The target is a DUF2513 domain-containing protein from Gammaproteobacteria.

Target sequence: MKRDWGLIRDLLEHLESLGFGQHWEARELPGHCREAVAYHLQLLNQAQLLCGSVQHSWTGQEQWVVHHLTLAGHDLLDRLRQESAAAAVPVRKSA

Starting antibody Fv, with VH and VL each numbered sequentially: VH: EVQLVQSGAEVKKPGSSVKVSCKASGYTFIDSEISWVRQAPGQGLEWMGEIDIEDGTTYYAQKFQGRVTITADESTSTAYMELSSLRSEDTAVYYCARPTLSDRMFAYWGQGTLVTVSS VL: NFMLTQPHSVSESPGKTVTISCTRSSGSITSGLVQWYQQRPGSAPTTVIYRNNERPSGVPDRFSGSIDSSSNSASLTISGLKTEDEADYYCQSYDLALSATVFGGGTKLTVL

The predicted pose of the binder on its target:
């Protein structure tokens, strides 16, 4: 499964929206199946961009539970937003 | 500041090949992909393919599979598009463009390279 | 992969509102973000809407974008039309399964 930067941004924005003491029991997001979401949460966790864990049911089903972004997670989201904002500024032509 | 500067206009005969260059300057911390988009006179935009410069992975539109080759030289920050077996309907302006990572928005475009295919 | 279908041309008077549609042929319009580009003759395209409904800095707020899941389409709406809005407009989305960019066929906007 390939990295989807659009999904990464959607996940970072969703986690940023959580209030203090809230958590997210991960599900699909609009346009993204549960498997894609789980894969990307694993990547973000391995990169230390979020604080969360996989919960295992007694049937062996895995469920991501995410509590918040790390500071590095917030920084990545800011950089993705800045990329979009910088791309929107007209490039000045050489005189 | 990101800039994409393309090679100059070319006149080609049917059956030959053309190779257009696209030199990138101004680095973003995330982005290393270059797409190629063409536009025939009076026609719409047509995506041809792209390259991930960091790992060399290429993707081609089905229409151009087998005729287009996209390459990059990291040391010169230059991408190349080569189109072979040229026909008169390949007469177009060829753009390189750089998508944003999260949006796949083409925010940065080269100036365009006119390729004219005539007998 | 899917196609994005736009009307070939639209026209409207200055000060009025125009809507340009972009209909996806297969799969859901919500499966990819939709961008909109303005292109004037002799120039590269410029972004007027990204991420379905976001405006780049410097684009007037009379430009707006929307998604309609029921018609499987995106729309670009331009209110308070000005003569400088006369241009070609393209929608664009991305096919994740094929790693391919898809452009709509383009719409010529005439301001009469």
């Amino acid at each position: 499964m390939k990295r989807d930067w659009g999904l990464i941004r959607d996940l970072l924005e969703h986690l940023e929206s959580l209030g203090f003491g809230q958590h997210w029991e991960a599900r699909e997001l609009p346009g993204h199946c549960r498997e894609a979401v789980a894969y990307h949460l694993q990547l973000l966790n391995q990169a230390q961009l979020l604080c969360g864990s996989v919960q295992h049911s007694w049937t062996g089903q895995e469920q991501w539970v995410v509590h918040h972004l790390t500071l590095a997670g917030h920084d990545l989201l800011d950089r993705l937003r800045q990329e979009s904002a910088a791309a929107a500024v007209p490039v000045r032509k050489s005189a | 500041e990101v800039q994409l500067v393309q090679s100059g206009a070319e006149v080609k005969k049917p059956g030959s090949s053309v190779k257009v260059s696209c030199k990138a300057s101004g680095y973003t911390f995330i982005d290393s992909e270059i797409s190629w988009v063409r536009q025939a006179p009076g026609q719409g935009l047509e995506w041809m393919g792209e390259i991930d410069i960091e790992d060399g992975t290429t993707y081609y539109a089905q229409k151009f599979q087998g005729r287009v080759t996209i390459t990059a030289d990291e040391s010169t920050s230059t991408a190349y598009m080569e189109l072979s077996s040229l026909r008169s309907e390949d007469t177009a302006v060829y753009y390189c463009a750089r998508p944003t990572l999260s949006d796949r928005m083409f925010a940065y475009w080269g100036q365009g390279t006119l390729v004219t295919v005539s007998s | 992969n899917f196609m994005l279908t736009q009307p070939h041309s639209v026209s409207e008077s200055p000060g009025k509102t125009v809507t340009i549609s972009c209909t996806r042929s297969s799969g859901s319009i919500t499966s990819g973000l939709v961008q909109w580009y303005q292109q004037r003759p002799g120039s590269a395209p410029t972004t007027v809407i990204y991420r379905n409904n976001e405006r780049p800095s410097g684009v007037p707020d009379r430009f707006s974008g929307s998604i309609d899941s029921s018609s499987n389409s995106a729309s670009l709406t331009i209110s308070g039309l000005k003569t400088e809005d006369e241009a070609d407009y393209y929608c664009q989305s991305y096919d994740l399964a094929l790693s391919a960019t898809v452009f709509g066929g383009g719409t010529k906007l005439t301001v009469l």

Every complex described here was modeled, and every binding outcome is a prediction drawn from those models rather than a measurement.

## Design 1: VH A107W + VL L96R

Combining VH A107W with VL L96R sharply decreased predicted affinity relative to the starting Fv, which remained the baseline. VH A107, in CDR-H3, had rested against target A87, while VL L96, in CDR-L3, had only grazed target D4. The variant could not be placed reliably on the target, so its contacts are unknown. An indole may well be too large for a spot where two alanines meet, but with both substitutions made together, neither could be singled out.

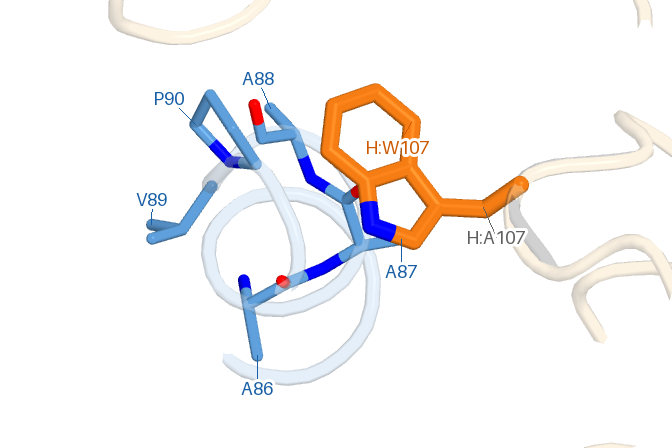
VH A107W superimposed on the baseline pose near target A86 to P90, with the old side chain in gray, the new one in orange and target residues in blue. Only one of the repeated predictions is pictured each time, with dashes for its possible hydrogen bonds; a bond that most other predictions lack is treated as absent in the text.

## Design 2: VH M105Y

VH M105Y, in CDR-H3, caused a large decrease in predicted affinity and was set aside. The methionine had made only glancing contact with target S84, and with tyrosine the model gave no trustworthy binding arrangement. A light contact does not necessarily mean spare room. Methionine can bend to fit its surroundings, and a rigid aromatic ring was probably harder to accommodate.

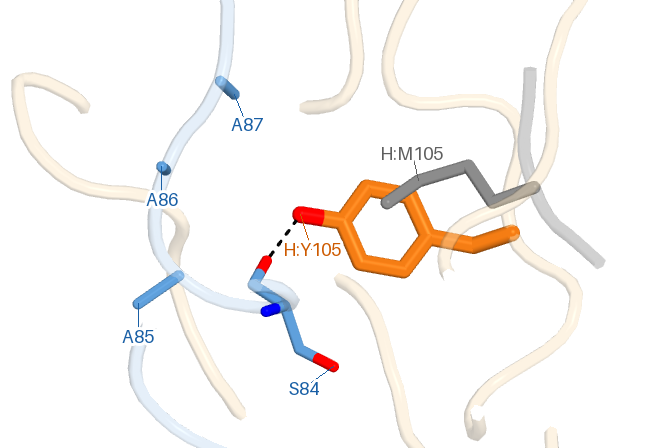
VH M105Y beside target S84, A85, A86 and A87.

## Design 3: VH D103E + VL S31N

Predicted affinity increased with VH D103E + VL S31N, and this design became the baseline. In CDR-H3, VH D103 had formed a salt bridge with target R9 and a hydrogen bond with target S84, and glutamate preserved both. In CDR-L1, VL S31 had lacked any consistent contact, whereas asparagine lay against target G31 and hydrogen-bonded to its backbone.

Glycine leaves its main chain accessible, which makes it a natural partner for an amide side chain. That new contact is a plausible source of the gain, although the longer glutamate may also have reached its partners more comfortably. The two contributions were not separated.

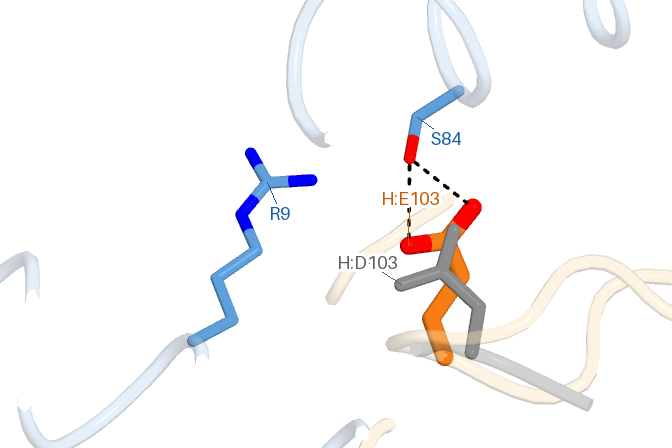
VH D103E with target R9 and S84.

## Design 4: VL Y50Q + VL P56W

With VL Y50Q + VL P56W, predicted affinity decreased steeply, and neither substitution was kept. The framework residue VL Y50 had covered target S84 and A88, and VL P56 in CDR-L2 had also sat against A88. No dependable complex emerged for the variant. These small target residues let the binder come close to the helix, so losing a broad aromatic face, forcing in a bulky tryptophan, or both could have spoiled the fit.

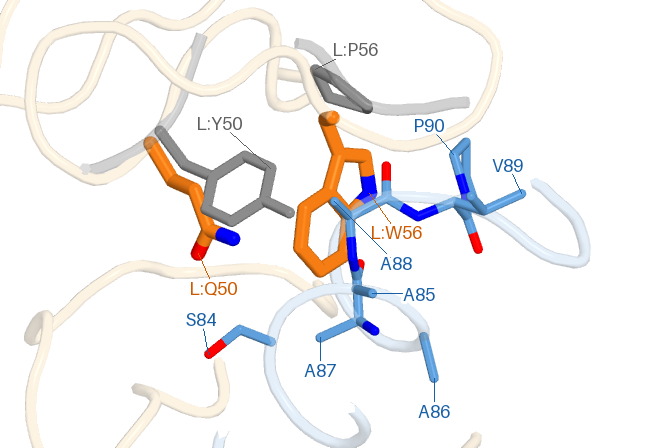
VL Y50Q + VL P56W overlaid on the baseline pose alongside target S84 to P90.

## Design 5: VL L96S

VL L96S increased predicted affinity and was carried forward. Like the leucine before it, this CDR-L3 serine only brushed target D4, G31 and H32. Elsewhere, VH D31 came close to target E83, a pairing of like charges that would ordinarily be unfavorable. The contacts therefore do not explain the gain. One possibility is that a small hydroxyl side chain suited this polar edge of the site better than a hydrophobic one with little to bury itself against.

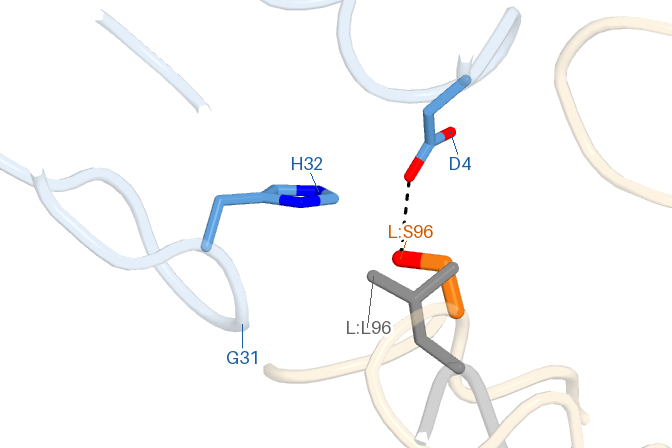
VL L96S near target D4, G31 and H32.

## Design 6: VH F29D

A decrease in predicted affinity followed VH F29D in CDR-H1, so the phenylalanine stayed. It had packed against target R79 and L80, and aspartate replaced that packing with a salt bridge to R79. VH Y59 gained contact with target K2, but VH I30 lost its packing against target W5, VH M105 lost its packing against target A88, and VH S102 no longer hydrogen-bonded to target S84.

A nearby arginine does not always call for an acid. Its long side chain also offers a surface for a ring to lie on, and here the salt bridge apparently did not repay the contacts lost locally and further along the interface.

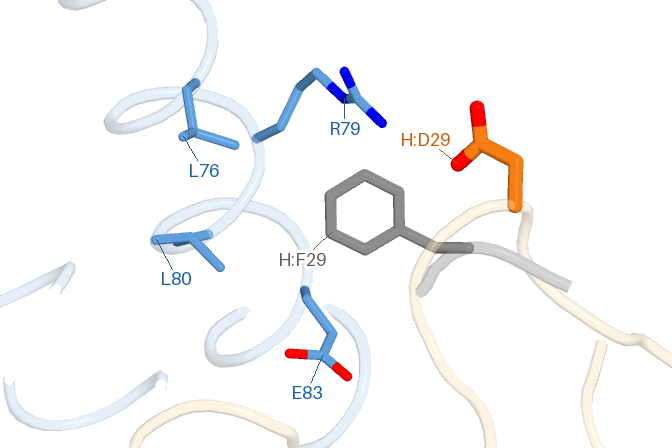
VH F29D with target L76, R79, L80 and E83.

## Design 7: VL L33Y

Introducing VL L33Y into CDR-L1 increased predicted affinity, giving a new baseline. Leucine had made no persistent contact with the target. Tyrosine reached target D10, lying against it and forming a hydrogen bond, and the close approach of VH D31 to target E83 disappeared as well. Tyrosine extends further than leucine and ends in a hydroxyl well suited to a carboxylate, so the gain probably came from putting an idle position to work, perhaps helped by the reduced repulsion.

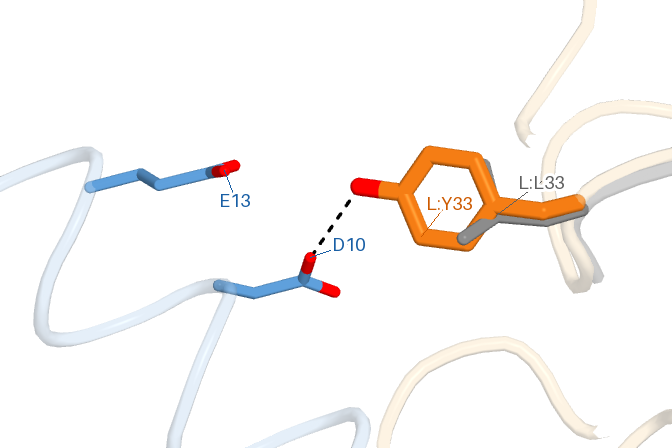
VL L33Y next to target D10 and E13.

## Design 8: VH M105Y

VH M105Y, now made on the updated baseline, decreased predicted affinity and was not retained. By this stage the methionine was nestled against target S84, A87 and A88. Tyrosine kept the packing with S84 and A87 and added a hydrogen bond to the S84 backbone, but gave up A88. The penalty was milder than in design 2, though it pointed the same way. In both backgrounds, a flexible side chain seemed to fit beside this helix better than a ring.

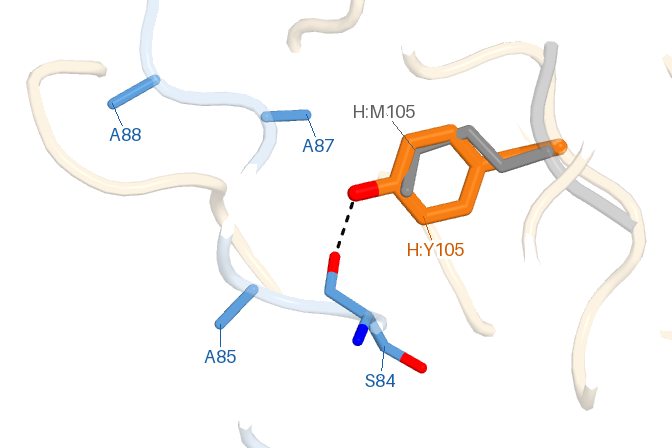
VH M105Y alongside target S84, A85, A87 and A88.

## Design 9: VH A107P

Predicted affinity decreased greatly with VH A107P, and alanine was kept. Proline still sat against target A87, and the only contact lost was that between VH M105 and the same target residue. That seems too little to account for so large an effect. Proline restricts the backbone and removes its amide hydrogen, so the cost may have lain in the conformation of CDR-H3.

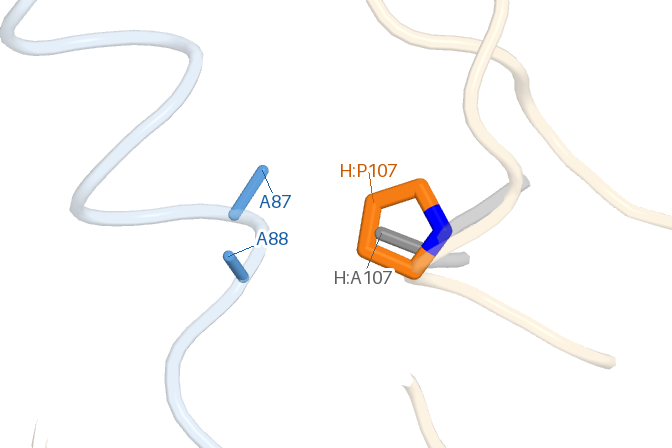
VH A107P with target A87 and A88.

## Design 10: VL N31D

The substitution VL N31D decreased predicted affinity, leaving asparagine in the baseline. Aspartate retained both the packing against target G31 and the hydrogen bond to its backbone. The visible change was at VL S96, which had by now acquired a hydrogen bond to target D4 and exchanged it for one to the G31 backbone.

Asparagine and aspartate are almost the same shape, so the added charge or the missing amide donor probably mattered, directly or through that rearrangement. The result also suggests that the asparagine contributed in design 3, without proving it.

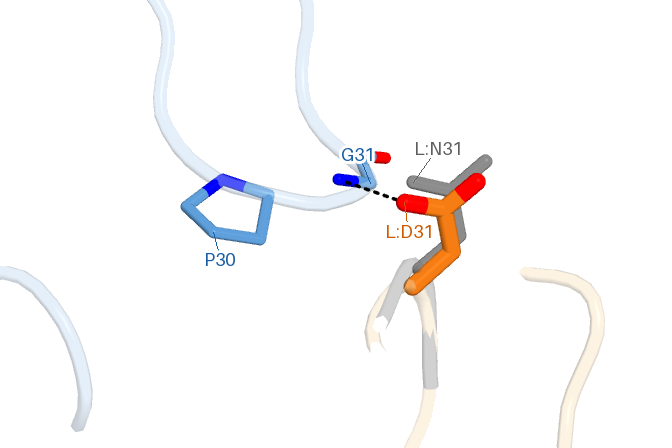
VL N31D beside target P30 and G31.

## Design 11: VL T30K

VL T30K left predicted affinity essentially unchanged and was not adopted. Threonine and lysine alike made only fleeting contact with target P30. This CDR-L1 position appeared to lie at the rim of the interface, where a long charged side chain could be tolerated without finding a partner.

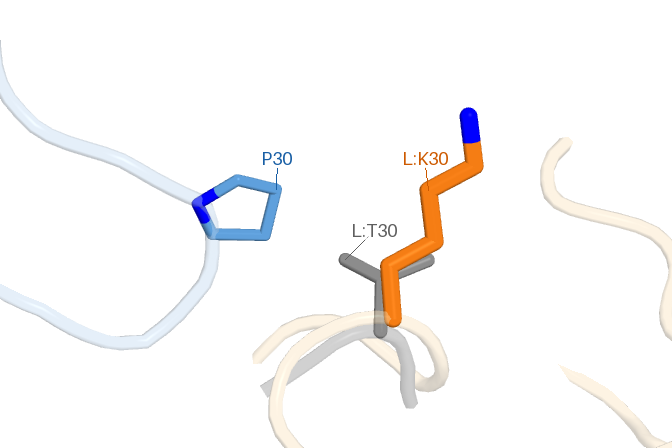
VL T30K near target P30.

## Design 12: VH E103R

The charge reversal VH E103R produced a large decrease in predicted affinity, so glutamate remained. It had been salt-bridged to target R9 and hydrogen-bonded to target S84, and the arginine variant could not be positioned with any certainty. Most likely the substitution replaced attraction to R9 with repulsion. Aspartate and glutamate had both supported the same contacts, which points to negative charge as the important property here.

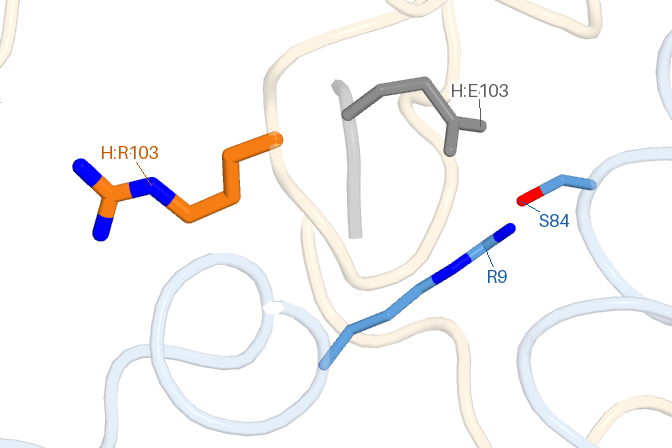
VH E103R placed on the baseline pose with target R9 and S84.

## Design 13: VL R51P

Predicted affinity decreased sharply when VL R51P was made in CDR-L2, and the baseline stood. VL R51 had formed a salt bridge with target E13 and lain against target R9 despite their shared positive charge. The modeled complex with proline was too uncertain to interpret. Proline could supply neither the reach nor the charge of arginine and may also have distorted the loop, costs that presumably outweighed any relief from repulsion.

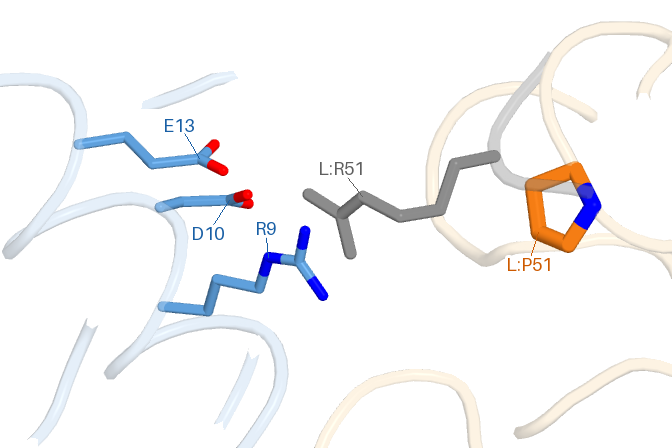
VL R51P with target R9, D10 and E13.

## Design 14: VH T57E

VH T57E, in CDR-H2, made no appreciable difference to predicted affinity, and threonine was retained. Its hydrogen bond to target K2 became a salt bridge with glutamate. K2 lies in a loop at the target's N-terminus, where mobility and competing water may leave a charge pair worth little more than the hydrogen bond it replaces.

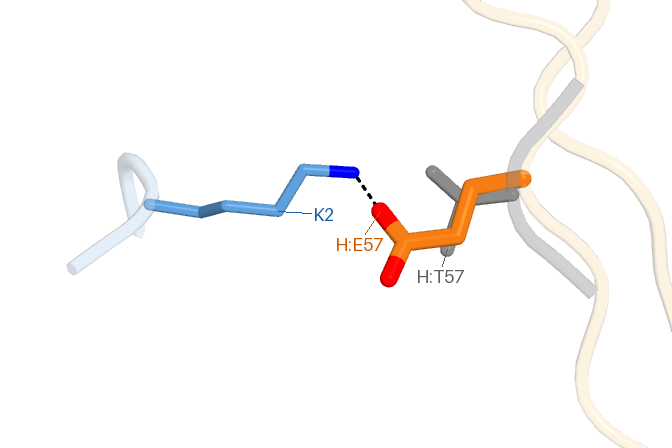
VH T57E next to target K2.

## Design 15: VL Y50L

The framework substitution VL Y50L strongly decreased predicted affinity and was discarded. Tyrosine had spanned target S84 and A88, whereas leucine reached only S84. Those residues lie about a helical turn apart, and a long, flat ring seems better able to cover both than a shorter, branched side chain. This makes the loss of tyrosine a credible contributor in design 4, although glutamine was never tested alone.

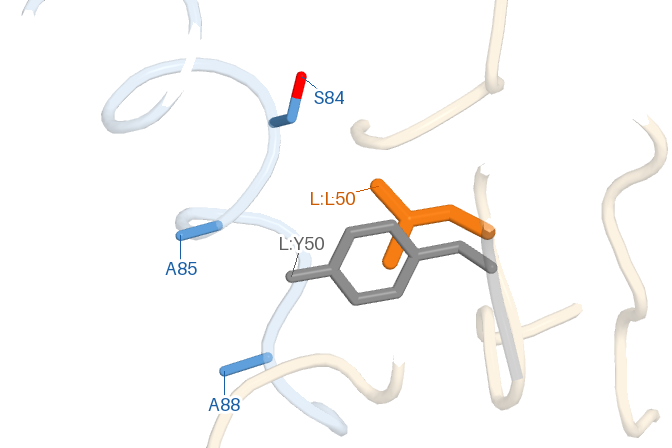
VL Y50L alongside target S84, A85 and A88.

## Design 16: VH L101V

Predicted affinity held roughly steady with VH L101V in CDR-H3, and the baseline kept leucine. Valine preserved the packing against target W5 and the hydrogen bond from the binder's backbone to target E83, while losing the packing against E83. The useful features here were probably a hydrophobic surface for the tryptophan and a well-placed main chain, which either residue could provide.

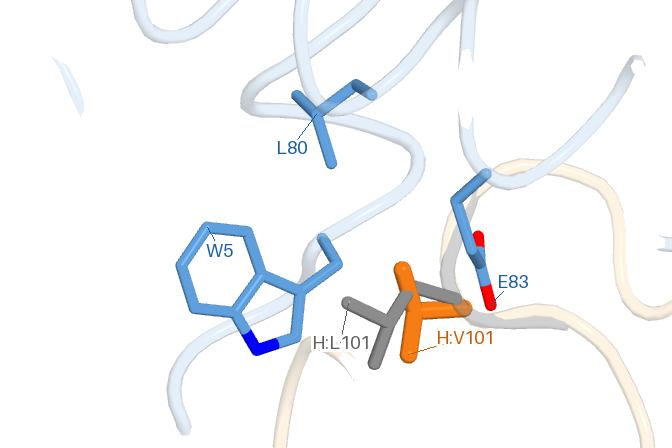
VH L101V with target W5, L80 and E83.

## Design 17: VH S102R

VH S102R, in CDR-H3, led to a steep decrease in predicted affinity and was not carried forward. Serine had been tucked against target R9 and hydrogen-bonded to it. With arginine, the model did not settle on a credible complex. A much larger, positively charged side chain would be expected both to crowd R9 and to repel it, and this design could not distinguish the two effects.

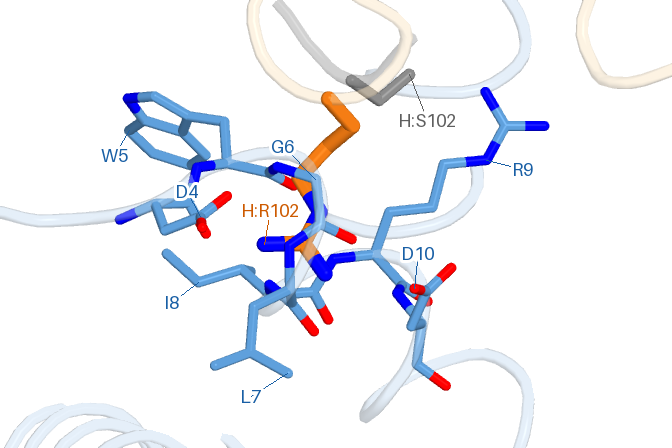
VH S102R superimposed on the baseline pose near target D4 to D10.

## The best design

Design 7 was the best overall, carrying VH D103E + VL S31N + VL L33Y + VL L96S. Its predicted affinity was far higher than that of the starting Fv, and its interface was modeled with confidence.

Final sequence: VH: EVQLVQSGAEVKKPGSSVKVSCKASGYTFIDSEISWVRQAPGQGLEWMGEIDIEDGTTYYAQKFQGRVTITADESTSTAYMELSSLRSEDTAVYYCARPTLSERMFAYWGQGTLVTVSS VL: NFMLTQPHSVSESPGKTVTISCTRSSGSITNGYVQWYQQRPGSAPTTVIYRNNERPSGVPDRFSGSIDSSSNSASLTISGLKTEDEADYYCQSYDSALSATVFGGGTKLTVL

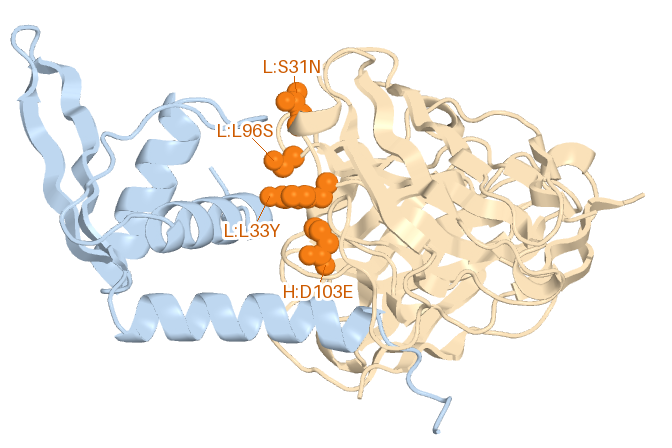
The whole final complex, with the target in pale blue, the binder in pale orange and side chains that differ from the start as orange spheres.

## What this target wants from a binder

The predictions favor a binder that matches the charges along the target helix bearing R9, D10 and E13. Target R9 was best served by an acid at VH 103 and a small hydrogen-bonding residue at VH 102, D10 by tyrosine at VL 33, and E13 by arginine at VL 51. Target W5, on the same helix, accepted either leucine or valine at VH 101.

Along target R79 to A88, the predictions favor close packing. That meant phenylalanine at VH 29 against R79 and E83, with a flexible methionine at VH 105, alanine at VH 107 and tyrosine at VL 50 covering the small side chains of S84, A87 and A88. VH T100, VH Y108 and VL P56 completed this surface, though none was varied alone.

At the edges, neutral polar residues were favored, with asparagine at VL 31 for the backbone of target G31 and serine at VL 96 beside target D4. Adding a charge at VL 30 or VH 57 brought no predicted benefit. The models argue against positive charge at VH 102 or VH 103, proline at VH 107 or VL 51, tyrosine at VH 105, an acid at VL 31, and giving up the aromatic rings at VH 29 or VL 50.